# Nanobody substitutions against pyrimidine/purine nucleoside phosphorylase

The nanobody covers a patch of strands and loops on pyrimidine/purine nucleoside phosphorylase, where a proline-containing turn lies near hydrophobic and positively charged side chains.

Target sequence: MAQFDNVSVKKKANVYFDGKCVSHTVLFPNGTRATVGVIFPGALTFNTGSPELMEINSGACKVRLSGESDWKAYGAGEKFTVPGNSSFDIEVTETLDYVCHFE

Starting binder sequence: QVQLVESGGGLVQAGGSLRLSCAASGSTSNIYTMGWYRQAPGKQRELVAAIFTSGGTYYGDFVKGRFTISRGNAKNTVYLQMNSLSVEDTAVYYCAAATVDDSNNIRKYWGQGTQVTVSS

Co-folded model of the target and the binder:
């Protein structure tokens, strides 16, 4: 499965929503970052600053972007984007294992 | 804010060598990587080499062992030793630095660039 080579990892974990989502920040040589993490089953709303690309390694969820009424399902091998300065709702049914890329 | 000043560019014959230097000044404590990018006319800017403050290095695939990035005795100076240059290496070379703050916000800073021209 895919891996990141030649990166720096911040040792302090990012803990969201009282532990319902946890990640670590990965810093790339080109001055960009990603987070690698998990989201446990439940419903959450995330706010975005920078645009985000969410890649799902495993698990199952539904996502609704801000301003949209429809939910879309995502599972392993799928990805979705979120505009910067926006938000998304996510309902996780099987623990998500993900990578989030920031622009 | 971070200011970057490059030097060392110029004209060199194919097969030759050139050493680029970059000094960073200003608010440098949050820099986590410095490096070199290059951009040829009509092409996108591409990462040549980077060095983390921890000392780890990265090179683009096209470098093929020909270039070496290193840090000077002063932490905020980096060098790019370029050997075995070919005409395909002709480009403007930019020093870059990236900072990360406690909130994981990334900022990238660029120098003005230094021209490297490789003649056949």
């Amino acid at each position: 499965m895919a891996q990141f080579d030649n990166v720096s990892v911040k040792k302090k974990a990012n803990v969201y929503f009282d532990g319902k989502c946890v990640s670590h920040t990965v810093l790339f040589p080109n001055g960009t970052r990603a987070t690698v993490g998990v989201i446990f089953p439940g419903a959450l709303t995330f706010n975005t600053g920078s645009p985000e690309l969410m890649e799902i390694n495993s698990g199952a969820c539904k996502v609704r972007l801000s301003g949209e009424s429809d939910w879309k399902a995502y599972g392993a091998g799928e990805k979705f984007t979120v505009p910067g300065n926006s938000s998304f709702d996510i309902e996780v049914t099987e623990t998500l294992d993900y990578v989030c890329h920031f622009e | 804010q971070v200011q970057l000043v490059e030097s060392g560019g110029g004209l060199v014959q194919a097969g030759g060598s050139l050493r680029l230097s970059c000094a960073a000044s200003g608010s440098t404590s949050n820099i986590y990587t410095m490096g070199w990018y290059r951009q040829a006319p009509g092409k996108q800017r591409e990462l040549v080499a980077a060095i983390f403050t921890s000392g780890g290095t990265y090179y683009g695939d096209f470098v093929k062992g020909r270039f070496t990035i290193s840090r000077g005795n002063a932490k905020n100076t980096v060098y790019l030793q370029m050997n075995s240059l070919s005409v395909e290496d002709t480009a403007v070379y930019y020093c870059a630095a990236a900072t990360v703050d406690d909130s994981n916000n990334i900022r990238k800073y660029w120098g003005q660039g230094t021209q490297v021209t490789v003649s056949s």

Every structure and binding effect described here is computed, not measured. Numbering runs sequentially along each chain and follows no antibody scheme. All substitutions are in the binder, and each design is compared with the parent, the best design so far. Substitutions carry forward only when a design becomes the parent.

## T to I at position 33, F to G at position 52

Problem: In CDR1, binder T33 grazes target P29 and G31. In CDR2, F52 rests against target N6, V7, S8, F28 and P29. With isoleucine and glycine respectively, is affinity lost or gained?

Solution: Predicted affinity falls sharply, and no reliable pose emerges. Losing the broadly packed ring is a plausible cause, though neither substitution is isolated.

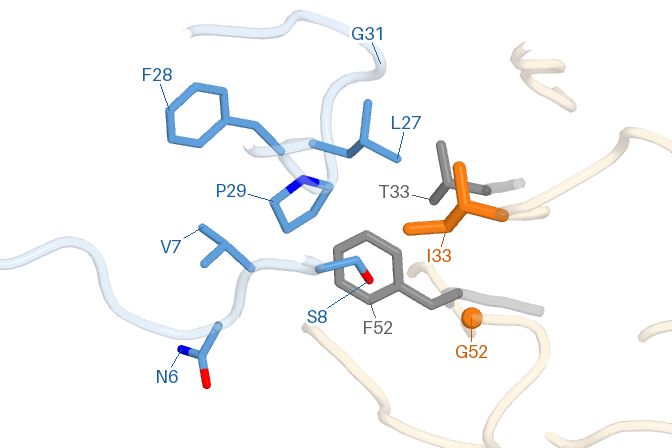
T to I at position 33 and F to G at position 52 (old gray, new orange), near target V7, F28 and P29 (blue). Each close-up shows one of several predicted models, with close polar atoms joined by dashes; only those that persist from model to model count as bonds in the text.

## Y to T at position 32, A to H at position 98

Problem: In CDR1, binder Y32 lies against target L27 and G31, while CDR3's A98 brushes G31. Predict how threonine and histidine, respectively, affect engagement.

Solution: Engagement is expected to be far weaker, and the binder cannot be confidently placed. Lost aromatic packing, crowding at the turn, or both could be responsible.

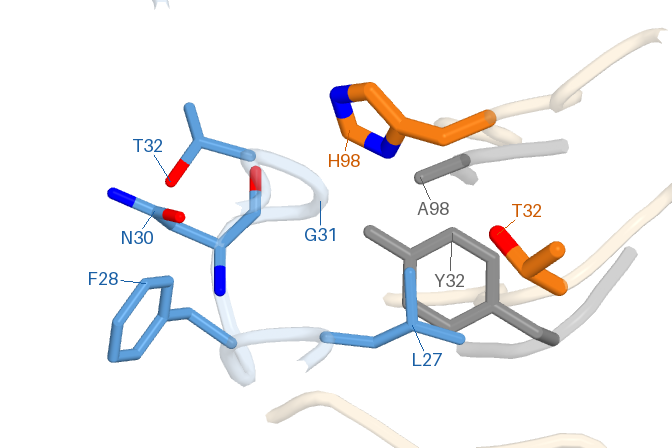
Y to T at position 32 and A to H at position 98, near target L27 and G31.

## N to D at position 104

Problem: In CDR3, binder N104 hydrogen-bonds to target K10, N14 and T25, and through backbone to R33. What is the verdict on aspartate?

Solution: Favourable: predicted binding improves, and this design becomes the parent. D104 loses the N14 bond but keeps those to T25 and R33 and forms a salt bridge with K10. Negative charge probably suits this basic patch. Binder Y32 also gains a hydrogen bond to the backbone of target F28.

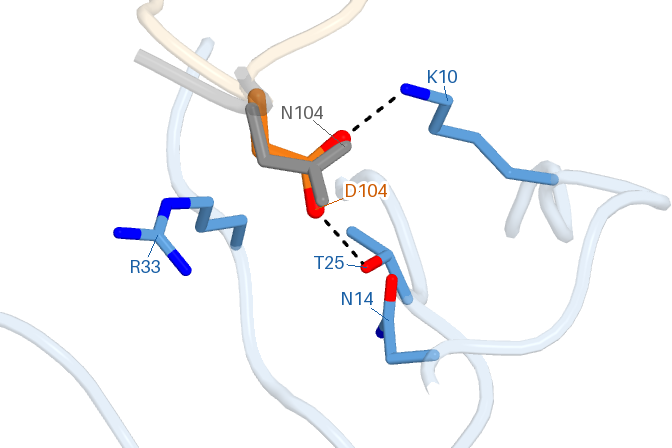
N to D at position 104, with target K10, N14, T25 and R33.

## A to Y at position 50

Problem: In CDR2, binder A50 sits against target P29. In what direction, if any, would tyrosine move binding?

Solution: Downward, in the prediction. Y50 still meets P29, but framework residue Y37 loses its hydrogen bond to target N30, and binder L47 leaves P29 and N30. The larger ring may hold the turn away from the framework.

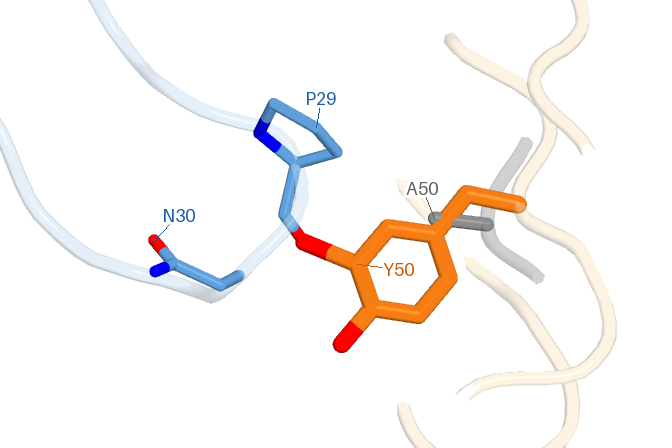
A to Y at position 50, beside target P29 and N30.

## D to E at position 102

Problem: In CDR3, binder D102 only skims target K10. Judge the glutamate variant: does binding drop?

Solution: No, predicted binding holds about steady, and the parent stays. E102 also hardly reaches K10, while binder D104 loses packing there but keeps its salt bridge. Conserving charge at a peripheral position probably changes little.

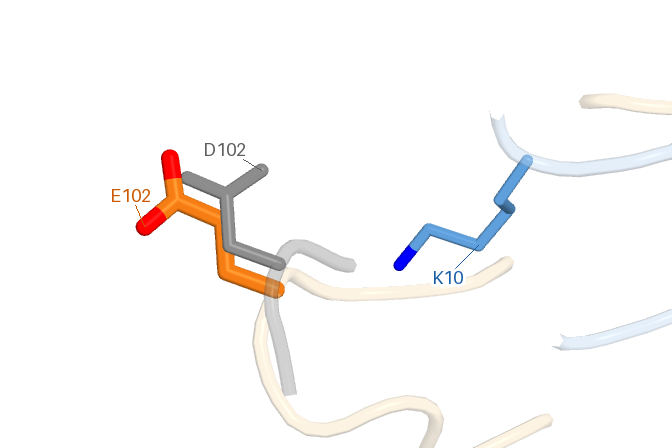
D to E at position 102, near target K10.

## Y to M at position 32, A to I at position 50

Problem: Binder Y32 contacts target L27 and bonds to the F28 backbone, while binder A50 meets target P29. Do methionine and isoleucine, respectively, lose or gain affinity?

Solution: The design loses much of its predicted affinity and has no dependable pose. Methionine lacks tyrosine's ring and hydroxyl, and isoleucine may crowd P29, but their effects cannot be separated.

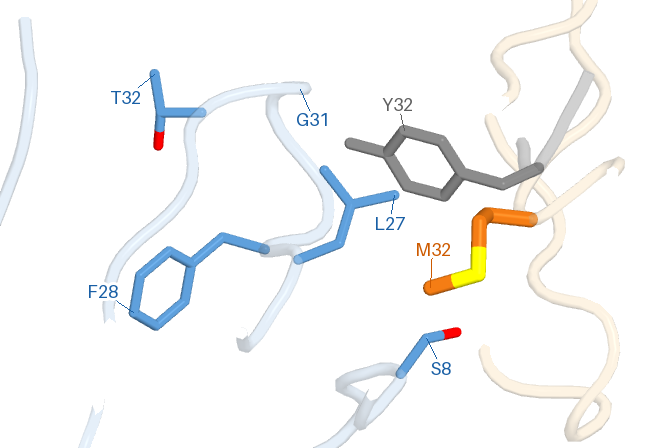
Y to M at position 32, near target L27, F28 and G31.

## F to L at position 52

Problem: Binder F52 spans target N6, V7, S8, F28 and P29. Predict the consequence of leucine for engagement.

Solution: Essentially no change is predicted, so F52 stays. Leucine touches only V7 and P29, and some neighbouring contacts disappear. However, binder T33 gains a hydrogen bond to the target backbone at P29, and binder Y32 switches its bond from F28 to G31. These adjustments may compensate for a smaller hydrophobic side chain.

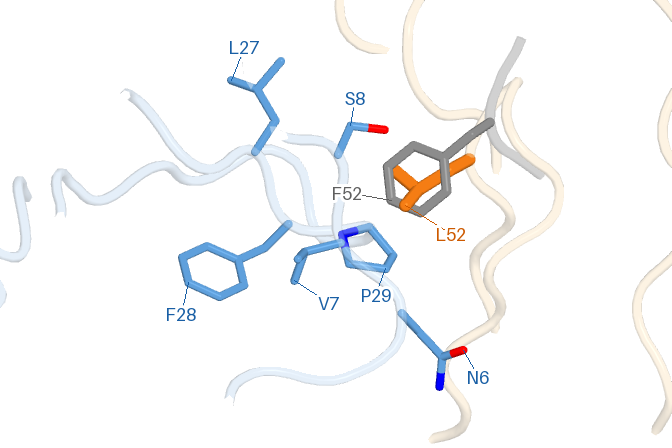
F to L at position 52, with target V7, F28 and P29.

## A to T at position 98

Problem: Binder A98 lightly touches target G31. What is the verdict on threonine?

Solution: Unfavourable, with weaker predicted binding. T98 presses against G31, but binder K108 loses its packing there, as does D104 at target K10. A branched side chain may disturb how CDR3 sits.

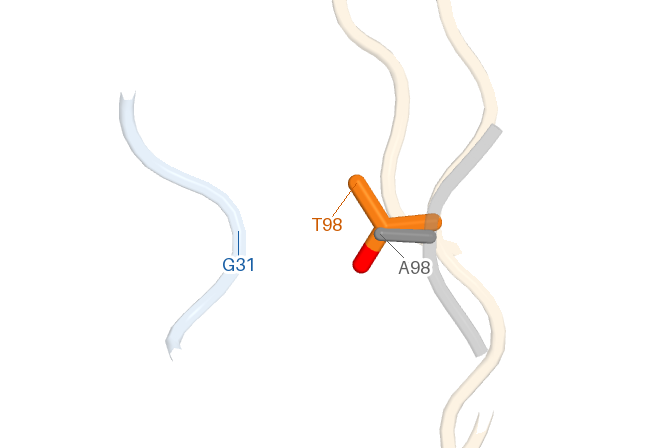
A to T at position 98, beside target G31.

## A to Q at position 98

Problem: Binder A98 makes only glancing contact with target G31. Which way, if any, would glutamine move binding?

Solution: Modelled binding moves downward. Q98 hydrogen-bonds to the target backbone at P29 and G31, yet binder A50, F52 and D104 lose packing against target P29, F28 and K10, respectively. As with threonine, extra bulk seems to cost more than the new contacts repay.

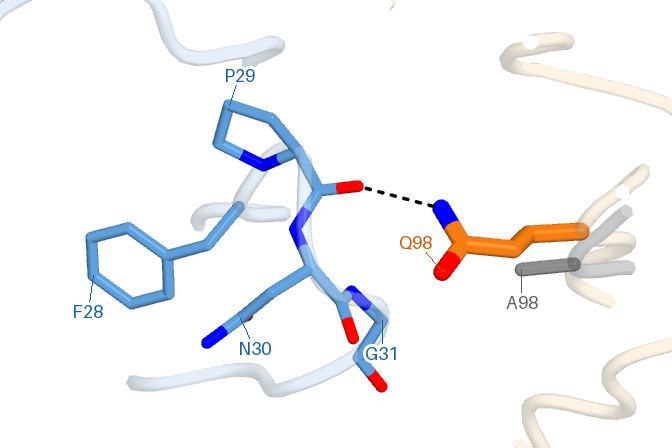
A to Q at position 98, with target P29 and G31.

## Y to R at position 32, Y to F at position 58

Problem: Binder Y32 contacts target L27 and the F28 backbone, while CDR2's Y58 lies against target N6 and P29. With arginine and phenylalanine respectively, does binding drop?

Solution: Yes, predicted binding drops steeply, leaving the pose uncertain. Both tyrosine hydroxyls disappear and a positive charge arrives, so this design alone cannot identify the cause.

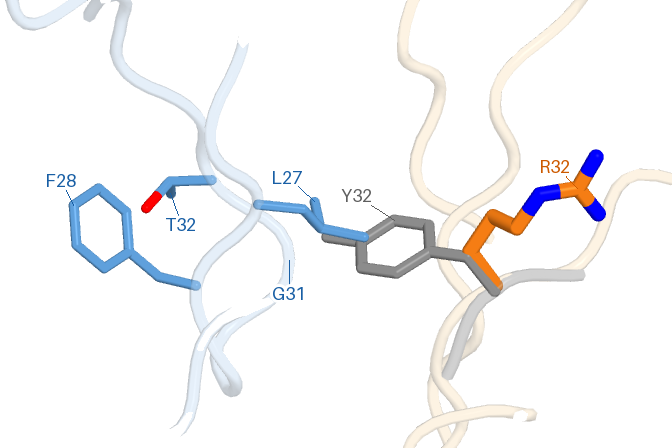
Y to R at position 32, near target L27 and F28.

## Y to R at position 32

Problem: Binder Y32 leans on target L27 and bonds to the F28 backbone. Does arginine alone lose or gain affinity?

Solution: It loses predicted affinity. R32 scarcely reaches L27, suggesting that a flexible, charged chain replaces the ring poorly. The loss is smaller than in the preceding design, so Y to F at position 58 probably contributes there.

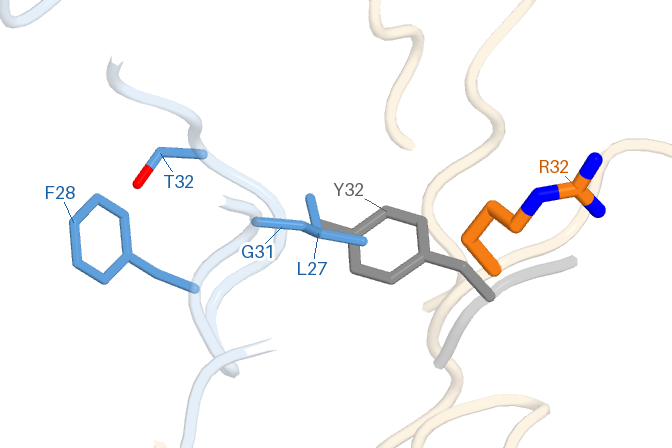
Y to R at position 32, with target L27, F28 and G31.

## Y to H at position 32

Problem: Binder Y32 meets target L27 and the F28 backbone. Predict the consequence of histidine for engagement.

Solution: Stronger engagement is predicted, and this design becomes the parent. H32 packs against target L27 and G31 and hydrogen-bonds to the G31 backbone. Binder T33, F52 and A98 gain packing, while D104 and I106 lose some. A compact polar ring may fit the turn more closely.

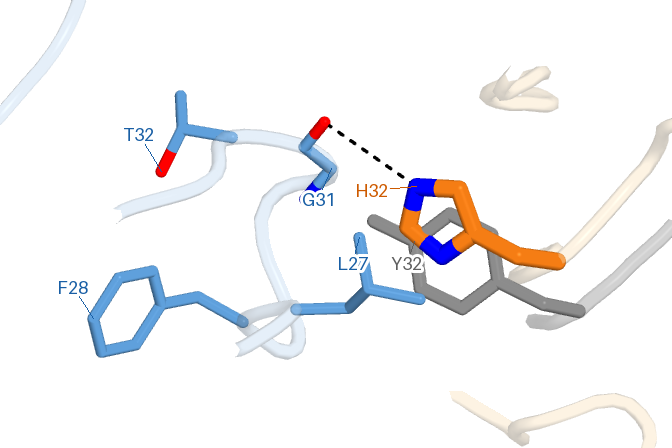
Y to H at position 32, beside target L27 and G31.

## Y to N at position 58

Problem: Binder Y58 covers target N6 and P29. What is the verdict on asparagine?

Solution: Unfavourable, with much weaker computed binding. N58 reaches only P29, and binder L47 loses contact with target P29 and N30. The tyrosine probably both bridges two target loops and supports neighbouring packing.

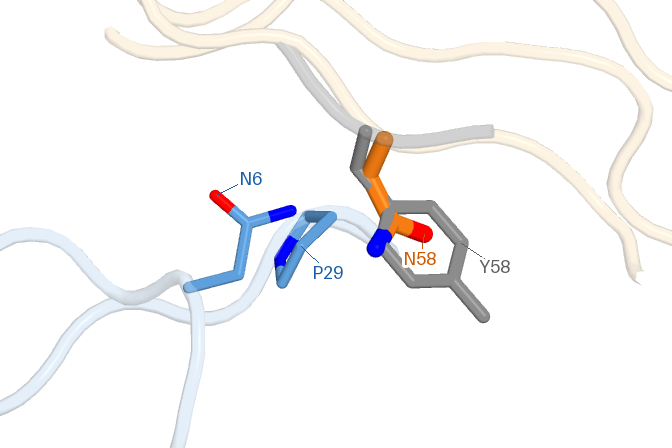
Y to N at position 58, with target N6 and P29.

## H to F at position 32, I to W at position 106

Problem: Binder H32 contacts target L27 and bonds to G31, while CDR3's I106 rests on target R33. Where would phenylalanine and tryptophan, respectively, move binding?

Solution: Far downward, by prediction. F32 keeps the packing but loses the hydrogen bond. W106 retains R33 and bonds to the G31 backbone, while binder F52 and Y58 lose target N6. The larger rings may shift the binder, though neither can be blamed alone.

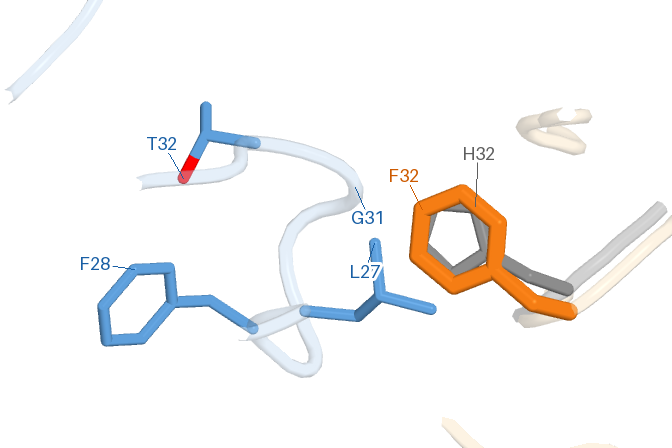
H to F at position 32, near target L27 and G31.

## H to L at position 32

Problem: Binder H32 fits against target L27 and G31, bonding to the latter's backbone. Judge the leucine variant: does binding drop?

Solution: Yes, predicted binding drops greatly, with no trustworthy pose to inspect. Leucine offers neither a flat ring nor a side-chain hydrogen bond, so hydrophobicity alone appears insufficient here.

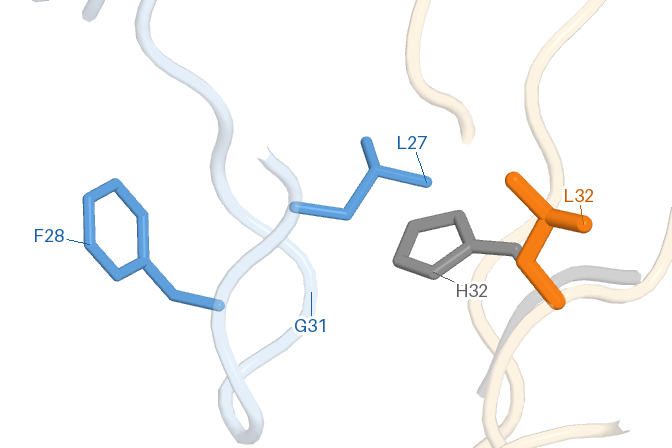
H to L at position 32, with target L27, F28 and G31.

## T to V at position 33, S to G at position 54

Problem: Binder T33 touches target P29, while CDR2's S54 makes no lasting target contact. Do valine and glycine, respectively, lose or gain affinity?

Solution: The design gains predicted affinity and becomes the parent. V33 still touches P29 and G54 has no stable partner, so the contacts do not explain the gain. Valine may suit the nonpolar proline, or glycine may relax CDR2, but neither is tested alone.

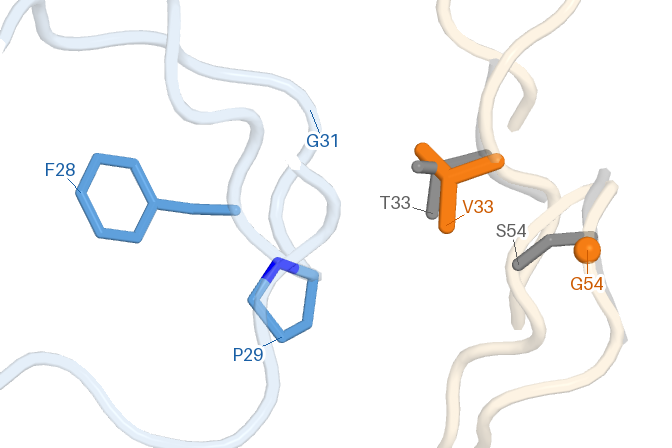
T to V at position 33 and S to G at position 54, with target F28, P29 and G31.

## Y to L at position 58, D to P at position 104

Problem: Binder Y58 contacts target N6 and P29, while D104 pairs with target K10 and bonds to T25 and R33. Predict engagement with leucine and proline, respectively.

Solution: Far weaker engagement is expected, and no convincing pose emerges. Proline removes a charge and a backbone hydrogen-bond donor, and leucine removes an aromatic ring. Either could matter.

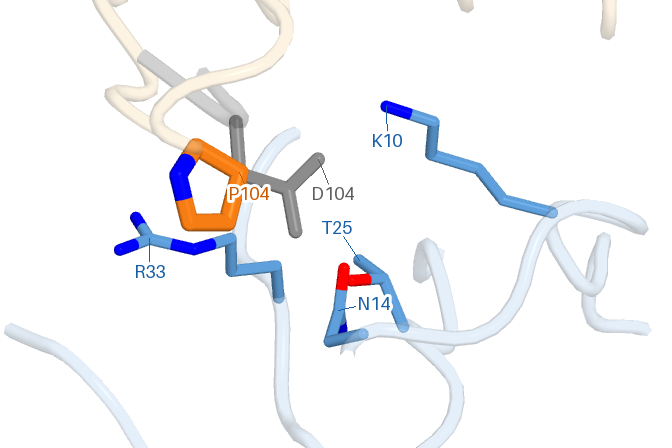
D to P at position 104, near target K10, T25 and R33.

## What the target wants from a binder

The best design combines Y to H at position 32, T to V at position 33, S to G at position 54 and N to D at position 104. It is predicted to bind far better than the start, with moderate confidence in its modelled interface.

Final binder sequence: QVQLVESGGGLVQAGGSLRLSCAASGSTSNIHVMGWYRQAPGKQRELVAAIFTGGGTYYGDFVKGRFTISRGNAKNTVYLQMNSLSVEDTAVYYCAAATVDDSDNIRKYWGQGTQVTVSS

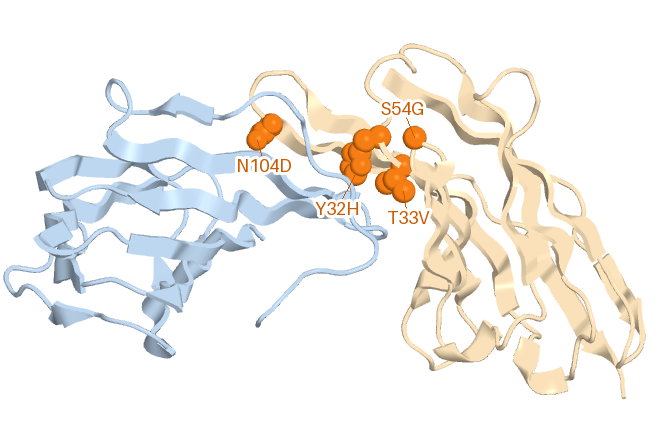
The final complex, with the target pale blue, the binder pale orange and side chains that differ from the start as orange spheres.

The predictions favour a binder that wraps target L27 through G31 and places an acidic residue, D104, beside target K10. At binder position 32 they favour a ring that can also hydrogen-bond, with histidine ahead of tyrosine. Around target P29 they favour tyrosine at binder position 58 and a hydrophobic side chain at 52, where leucine does about as well as phenylalanine. Binder V33 and G54 are supported only as a pair.

Alanine is preferred at binder positions 50 and 98, apparently leaving room for neighbours such as Y37, L47 and K108 to meet the turn. The predictions argue against adding bulk at those two sites, removing the ring at 32 or shrinking the side chain at 58.